Sequence replacements in a nanobody designed against a CopG domain protein

The target was the ribbon-helix-helix protein CopG domain-containing protein.

Target sequence: MTSDARFVIISGQESLSDLHEMLLDVDRHLKLSRFALVTLLRRYLEDHISAEGVVDLMEALEMNERVNVDTPRDVGINDVLFELANPEINGDLTKAKALSLIKTLSSKGDGG

Starting nanobody, numbered sequentially along the chain: EVQLVESGGGLVQAGGSLRLSCVASGIISSDDFLAWYRQPPGNERDWVATITPRKKIYADSVKGRFTVSRDNAKNTLYLQMNSLEPEDTATYYCWDIDNNIWGQGTLVTVSS

All structures and changes in binding described here were computed, and none was measured in the lab.

1. The thing to know about P53G with R54N is that the pair greatly weakened the predicted interaction. In the binder's CDR2, R54 had hydrogen-bonded to target E46 and H48, while P53 only grazed E46. The variant could not be placed reliably. A shorter side chain and a more flexible backbone may both have hurt, and the starting design remained the parent sequence.

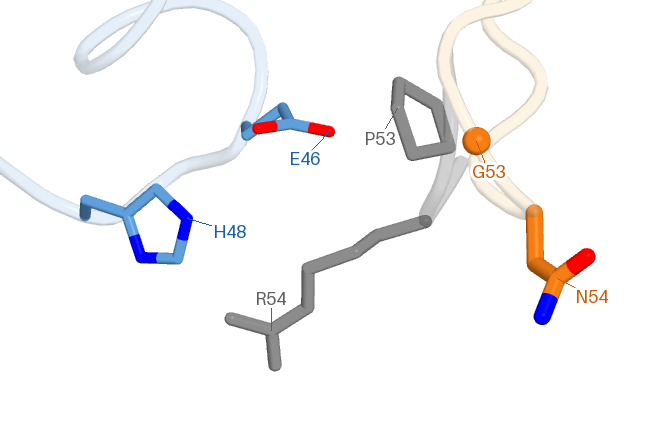
P53G and R54N near target E46 and H48, with old side chains gray, new ones orange and target residues blue. In every panel, a dashed line is a polar contact in that particular model; the text counts only contacts that most of the models share.

2. Once F33I, I57L and W95H were introduced, the modelled interaction weakened sharply, leaving no dependable pose. F33 in CDR1 had rested on target R42, L45 and E46, I57 in CDR2 on target L45 and K95, and W95 in CDR3 on target I102 and K103. Three packing surfaces changed together, so no single one could be blamed.

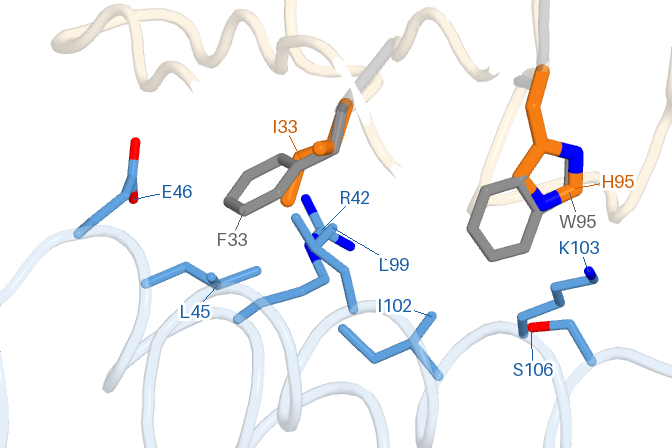
F33I and W95H with target R42, L45, E46, I102 and K103.

3. On the matter of T52E, predicted binding suffered badly. The binder's T52, in CDR2, had hydrogen-bonded to target E46. The variant's position was uncertain, but glutamate would plausibly trade that hydrogen bond for repulsion between two negative charges.

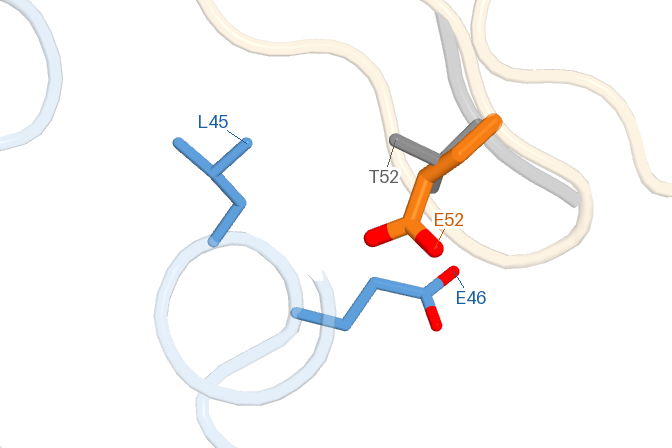
T52E beside target L45 and E46.

4. When T50F was put into the binder, computed affinity fell steeply. The small CDR2 threonine had sat against target L99. Phenylalanine might seem a natural partner for leucine, yet no convincing complex emerged, perhaps because the ring lacked room.

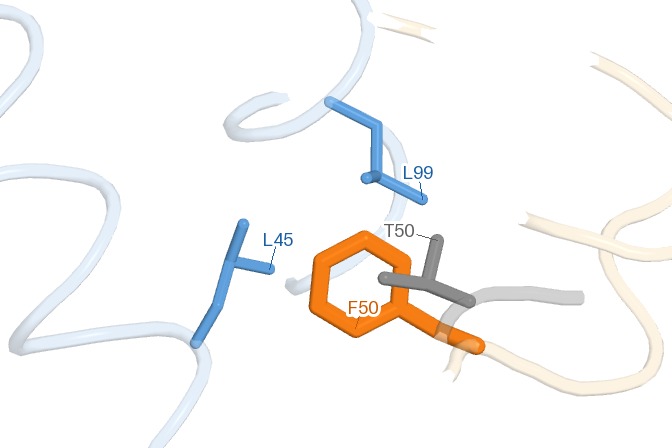
T50F beside target L45 and L99.

5. The predicted interaction between the target and the F33N, R54K variant suffered, and its pose was unresolved. Asparagine removed the ring that had covered target R42, L45 and E46. Lysine kept arginine's charge but offered fewer ways to hydrogen-bond near target H48. Either could have mattered.

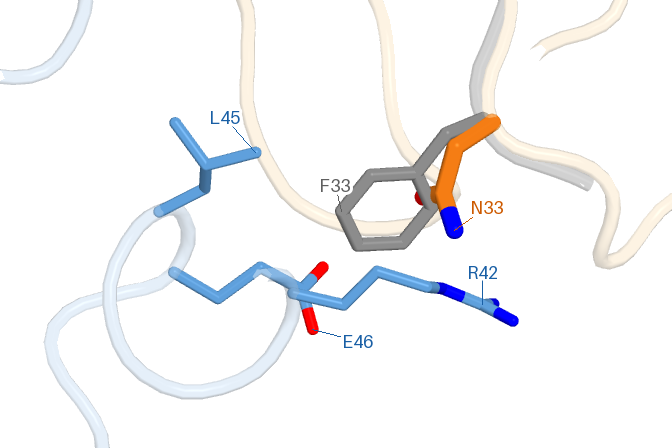
F33N with target R42, L45 and E46.

6. With D31N, D98Y and N100G, the complex was expected to be much less stable. In the parent sequence, the backbone of D31 had hydrogen-bonded to target R42, D98 had formed a salt bridge with it, and N100 had bonded to the backbone of target S106. No reliable pose remained to show which contacts survived, and the parent sequence was kept.

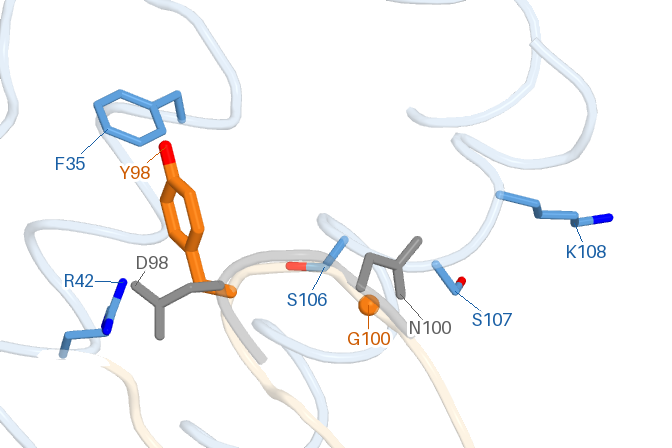
D98Y and N100G near target F35, R42 and S106.

7. The thing to know about R54H with D98N is that the pair strengthened the predicted interaction. H54 gave up arginine's contacts with target H48, but kept the backbone hydrogen bond to target E46 and added another bond to that residue. In CDR3, N98 met target R42 with a hydrogen bond in place of the salt bridge, and binder D31 lost its bond to R42. The closer engagement of E46 may have outweighed these losses. Both replacements entered the parent sequence.

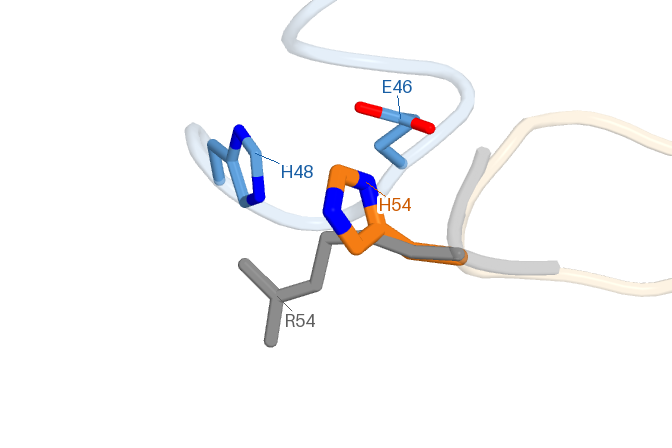
R54H beside target E46 and H48.

8. Once F33W, W95L and N100M were introduced, the modelled interaction strengthened greatly, and the binder shifted on the target. W33 covered target R42, L45 and E46, as phenylalanine had. L95 lay against target S106, where tryptophan had lain against K103. Whereas N100 had only brushed target S106 and S107, M100 packed against R34, F35, V38 and S106, a partly hydrophobic surface suited to its flexible, nonpolar chain. The binder's framework joined in, with Y37 hydrogen-bonding to the backbone of target L99, and both Y37 and R45 leaning on target K103. Binder T50 and T52 lost contacts. All three replacements shared the credit and were carried forward.

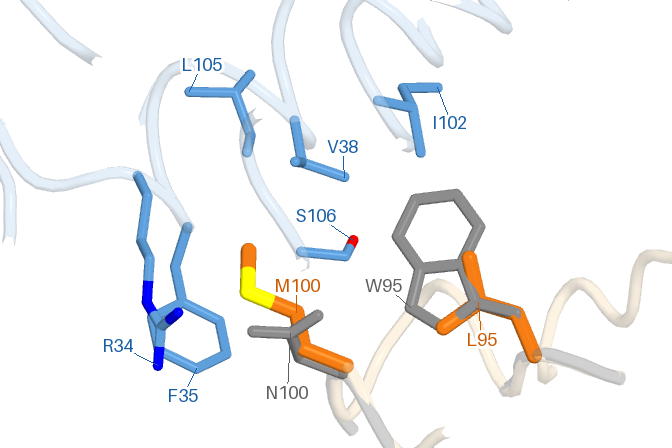
N100M and W95L with target R34, F35, V38 and S106, the old binder overlaid on the new pose.

9. On the matter of I97T, predicted binding suffered severely, with no trustworthy pose. I97, in CDR3, had packed against target I102. Threonine is also branched, but smaller and polar, and probably served this hydrophobic contact poorly.

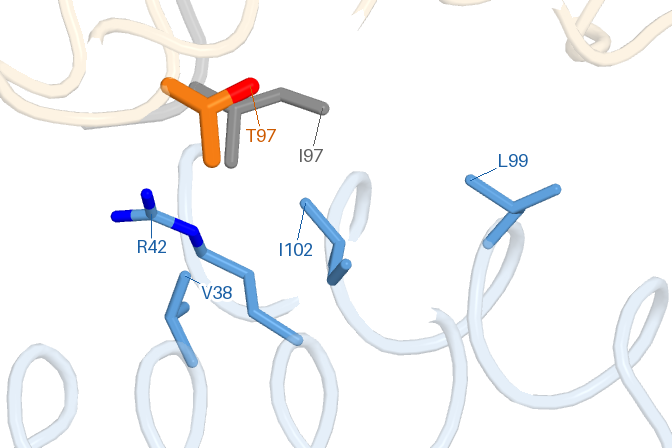
I97T among target V38, R42, L99 and I102.

10. When T50L, K55Y and M100H were put into the binder, computed affinity fell a long way. L50 made fuller contact with target L99. In CDR2, Y55 kept a hydrogen bond to the backbone of target L45 and removed a like charge near target K95, but forfeited the salt bridge with target D47. H100 still touched target F35 and V38 and hydrogen-bonded to S106, but left R34. The lost salt bridge and methionine packing were plausible causes.

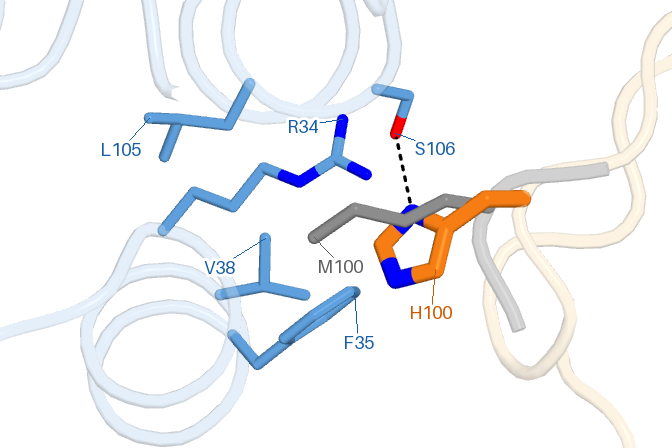
M100H with target R34, F35, V38 and S106.

11. The predicted interaction between the target and the T50N, L95V, I97S variant suffered heavily, and the binder found no clear position. T50 had hardly reached target L99, whereas L95 and I97 had packed against target S106 and I102. Shortening both CDR3 side chains probably removed useful nonpolar surface.

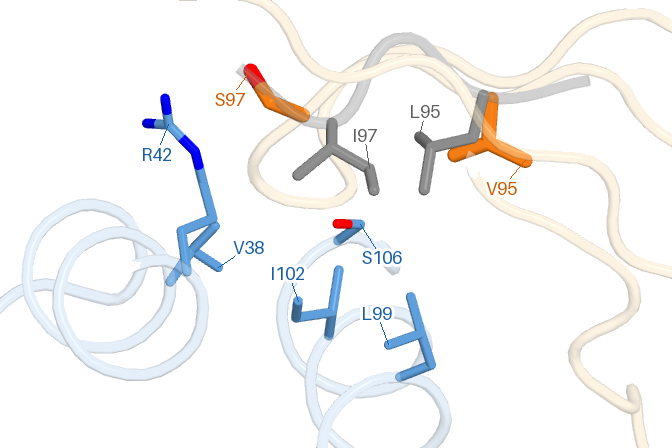
I97S and L95V near target I102 and S106.

12. With I97L, the complex was expected to be far less stable, and its geometry was uncertain. Leucine matches isoleucine in size and greasiness but branches farther from the backbone. Taken with the threonine result, this suggested that shape mattered against target I102, beyond hydrophobicity alone.

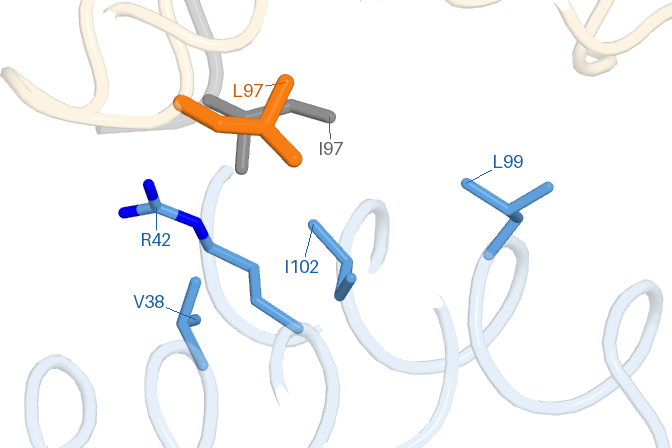
I97L among target V38, R42, L99 and I102.

13. The thing to know about W33L with N98D is that the pair greatly weakened the predicted interaction. L33 still touched target R42, L45 and E46, and D98 turned a glancing contact with target R42 into a salt bridge. Binder D31, T50 and T52 regained contacts, while K55 lost its bond to target L45 and L95 left target S106. Leucine may have covered the same patch less fully than tryptophan, though its effect was not isolated.

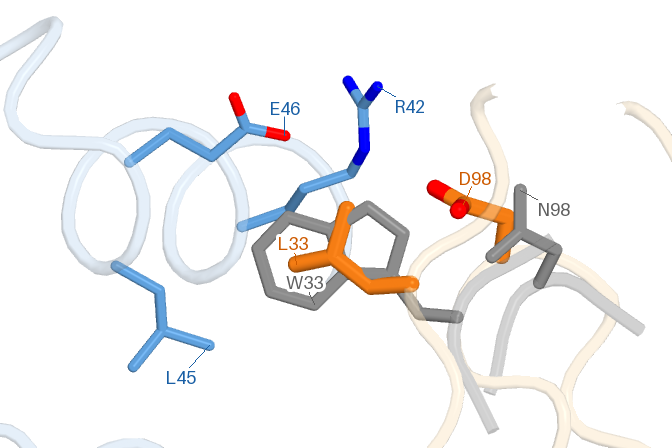
W33L and N98D with target R42, L45 and E46.

14. Once D31F was introduced, the modelled interaction strengthened. Neither residue at this CDR1 position held a steady contact with the target. Elsewhere, binder T50 regained target L99, and T52 and H54 each gained a hydrogen bond to target E46, while K55 lost its bond to the backbone of target L45. The benefit was presumably indirect, by a route the contacts did not reveal. This variant became the parent sequence.

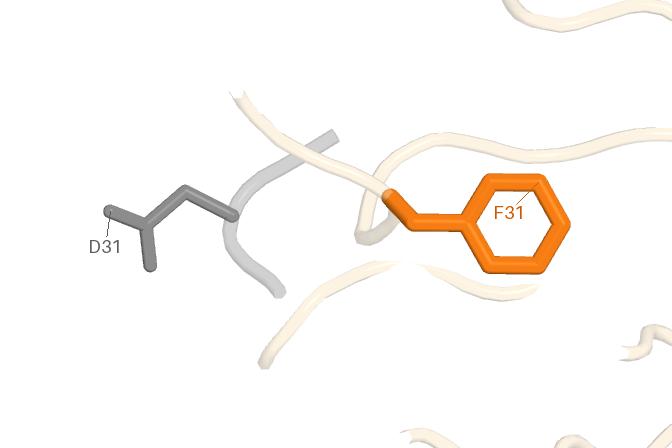
D31F, with the old binder overlaid on the new pose and no target residue close enough to draw.

15. On the matter of T52A, I57L and N98D, predicted binding suffered. Alanine could not keep threonine's hydrogen bond to target E46, and binder H54 lost contacts there too. L57 held target K95 but let go of target L45, which binder K55 now touched. D98 formed a salt bridge with target R42, which apparently did not make up for the looser hold on E46.

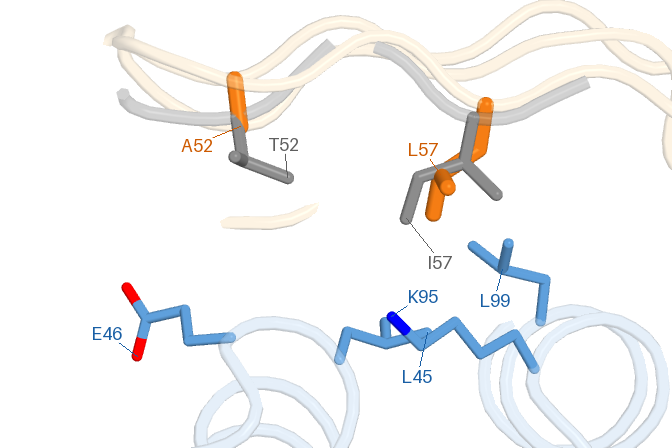
I57L and T52A with target L45, E46 and K95.

16. When I97L and N98D were put into the binder, computed affinity fell. In this parent sequence, I97 touched both target R42 and I102, whereas leucine reached only I102. D98 exchanged a hydrogen bond to R42 for a salt bridge. The lost packing fitted the earlier result with leucine alone, and again the charge pair brought no overall gain.

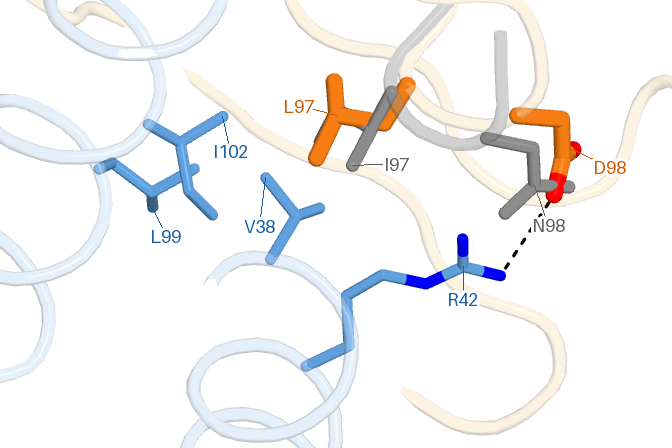
I97L and N98D near target R42 and I102.

17. The predicted interaction between the target and the T50W, K55H variant suffered greatly, with no credible pose. Tryptophan may have crowded the spot where T50 met target L99. Histidine, shorter than lysine and mostly neutral, was unlikely to preserve the salt bridge with target D47.

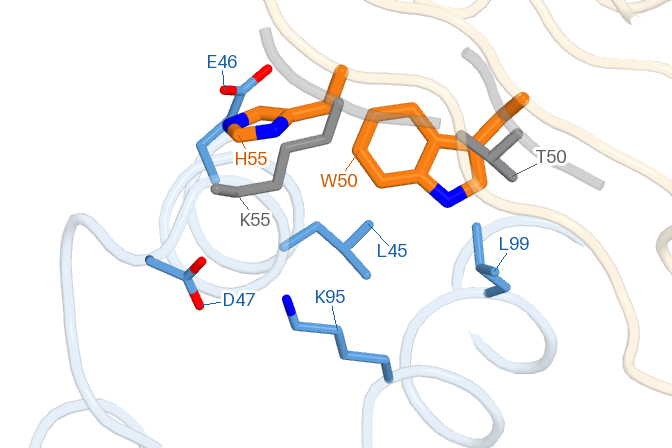
K55H and T50W with target E46, D47 and L99.

18. With T50E, the complex was expected to be much less stable, and the binder could not be positioned with confidence. Glutamate would bring a longer, charged side chain up to hydrophobic target L99. Every replacement tried here was larger than threonine, so limited space was a possible common explanation.

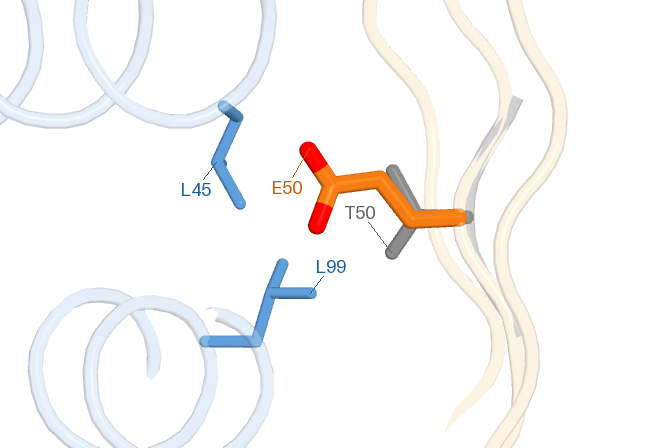
T50E beside target L45 and L99.

19. The thing to know about L95W is that it greatly weakened the predicted interaction. The restored tryptophan packed against target I102 and K103 instead of S106. Meanwhile, binder Y37 lost its hydrogen bond to target L99, and binder R45 lost its hold on target K103. This single replacement supported leucine's value, probably in leaving the framework room to approach.

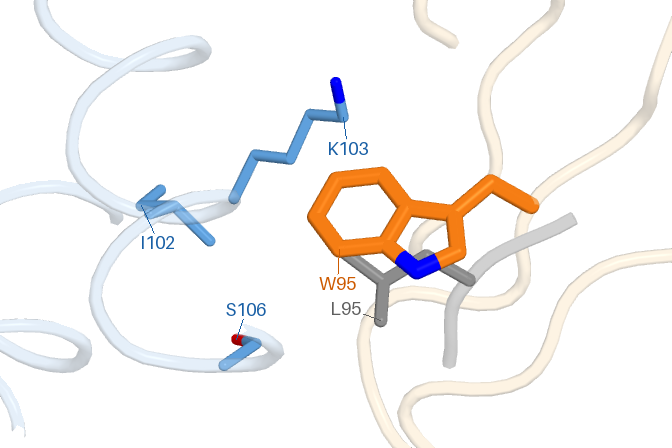
L95W with target I102, K103 and S106.

The best design was variant 14, carrying D31F, F33W, R54H, W95L, D98N and N100M. It was predicted to bind far better than the starting nanobody, with a confidently modelled interface.

Final sequence: EVQLVESGGGLVQAGGSLRLSCVASGIISSFDWLAWYRQPPGNERDWVATITPHKKIYADSVKGRFTVSRDNAKNTLYLQMNSLEPEDTATYYCLDINNMIWGQGTLVTVSS

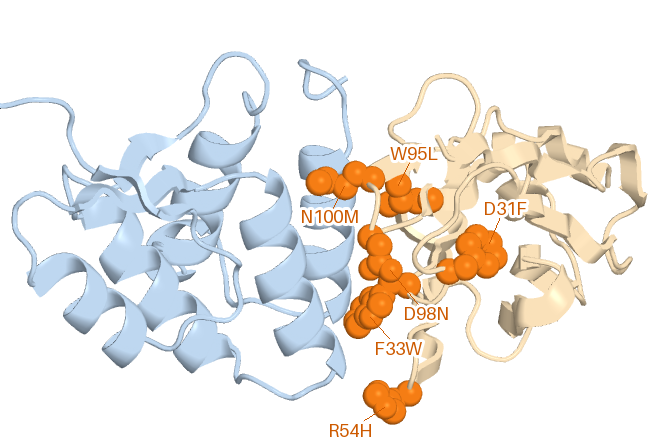
The final complex, with the target pale blue, the binder pale orange and side chains that differ from the start as orange spheres.

The predictions favored a binder spanning two helical stretches of the target. On the stretch from R34 to E46, they favored a broad aromatic at binder position 33 over target R42, L45 and E46, and methionine at 100 against target R34, F35 and V38. Target E46 suited hydrogen-bonding partners, binder T52 and H54, and the adjoining target D47 suited the positive charge of K55. Neutral N98 sufficed for target R42. Several of these preferences rested on combined replacements.

On the stretch from K95 to S106, the predictions favored well-fitted shapes: a small threonine at binder position 50 against target L99, isoleucines at 57 and 97 against target K95 and I102, and leucine at 95 against target S106. Binder framework residues Y37, R45, W47 and W102 completed this side, while F31 helped without steady contact.

The predictions disfavored an acid facing target E46, bulk or charge at binder position 50, tryptophan at 95, and even a near match for isoleucine at 97. They also warned against chasing a salt bridge to target R42 at the expense of the surrounding fit.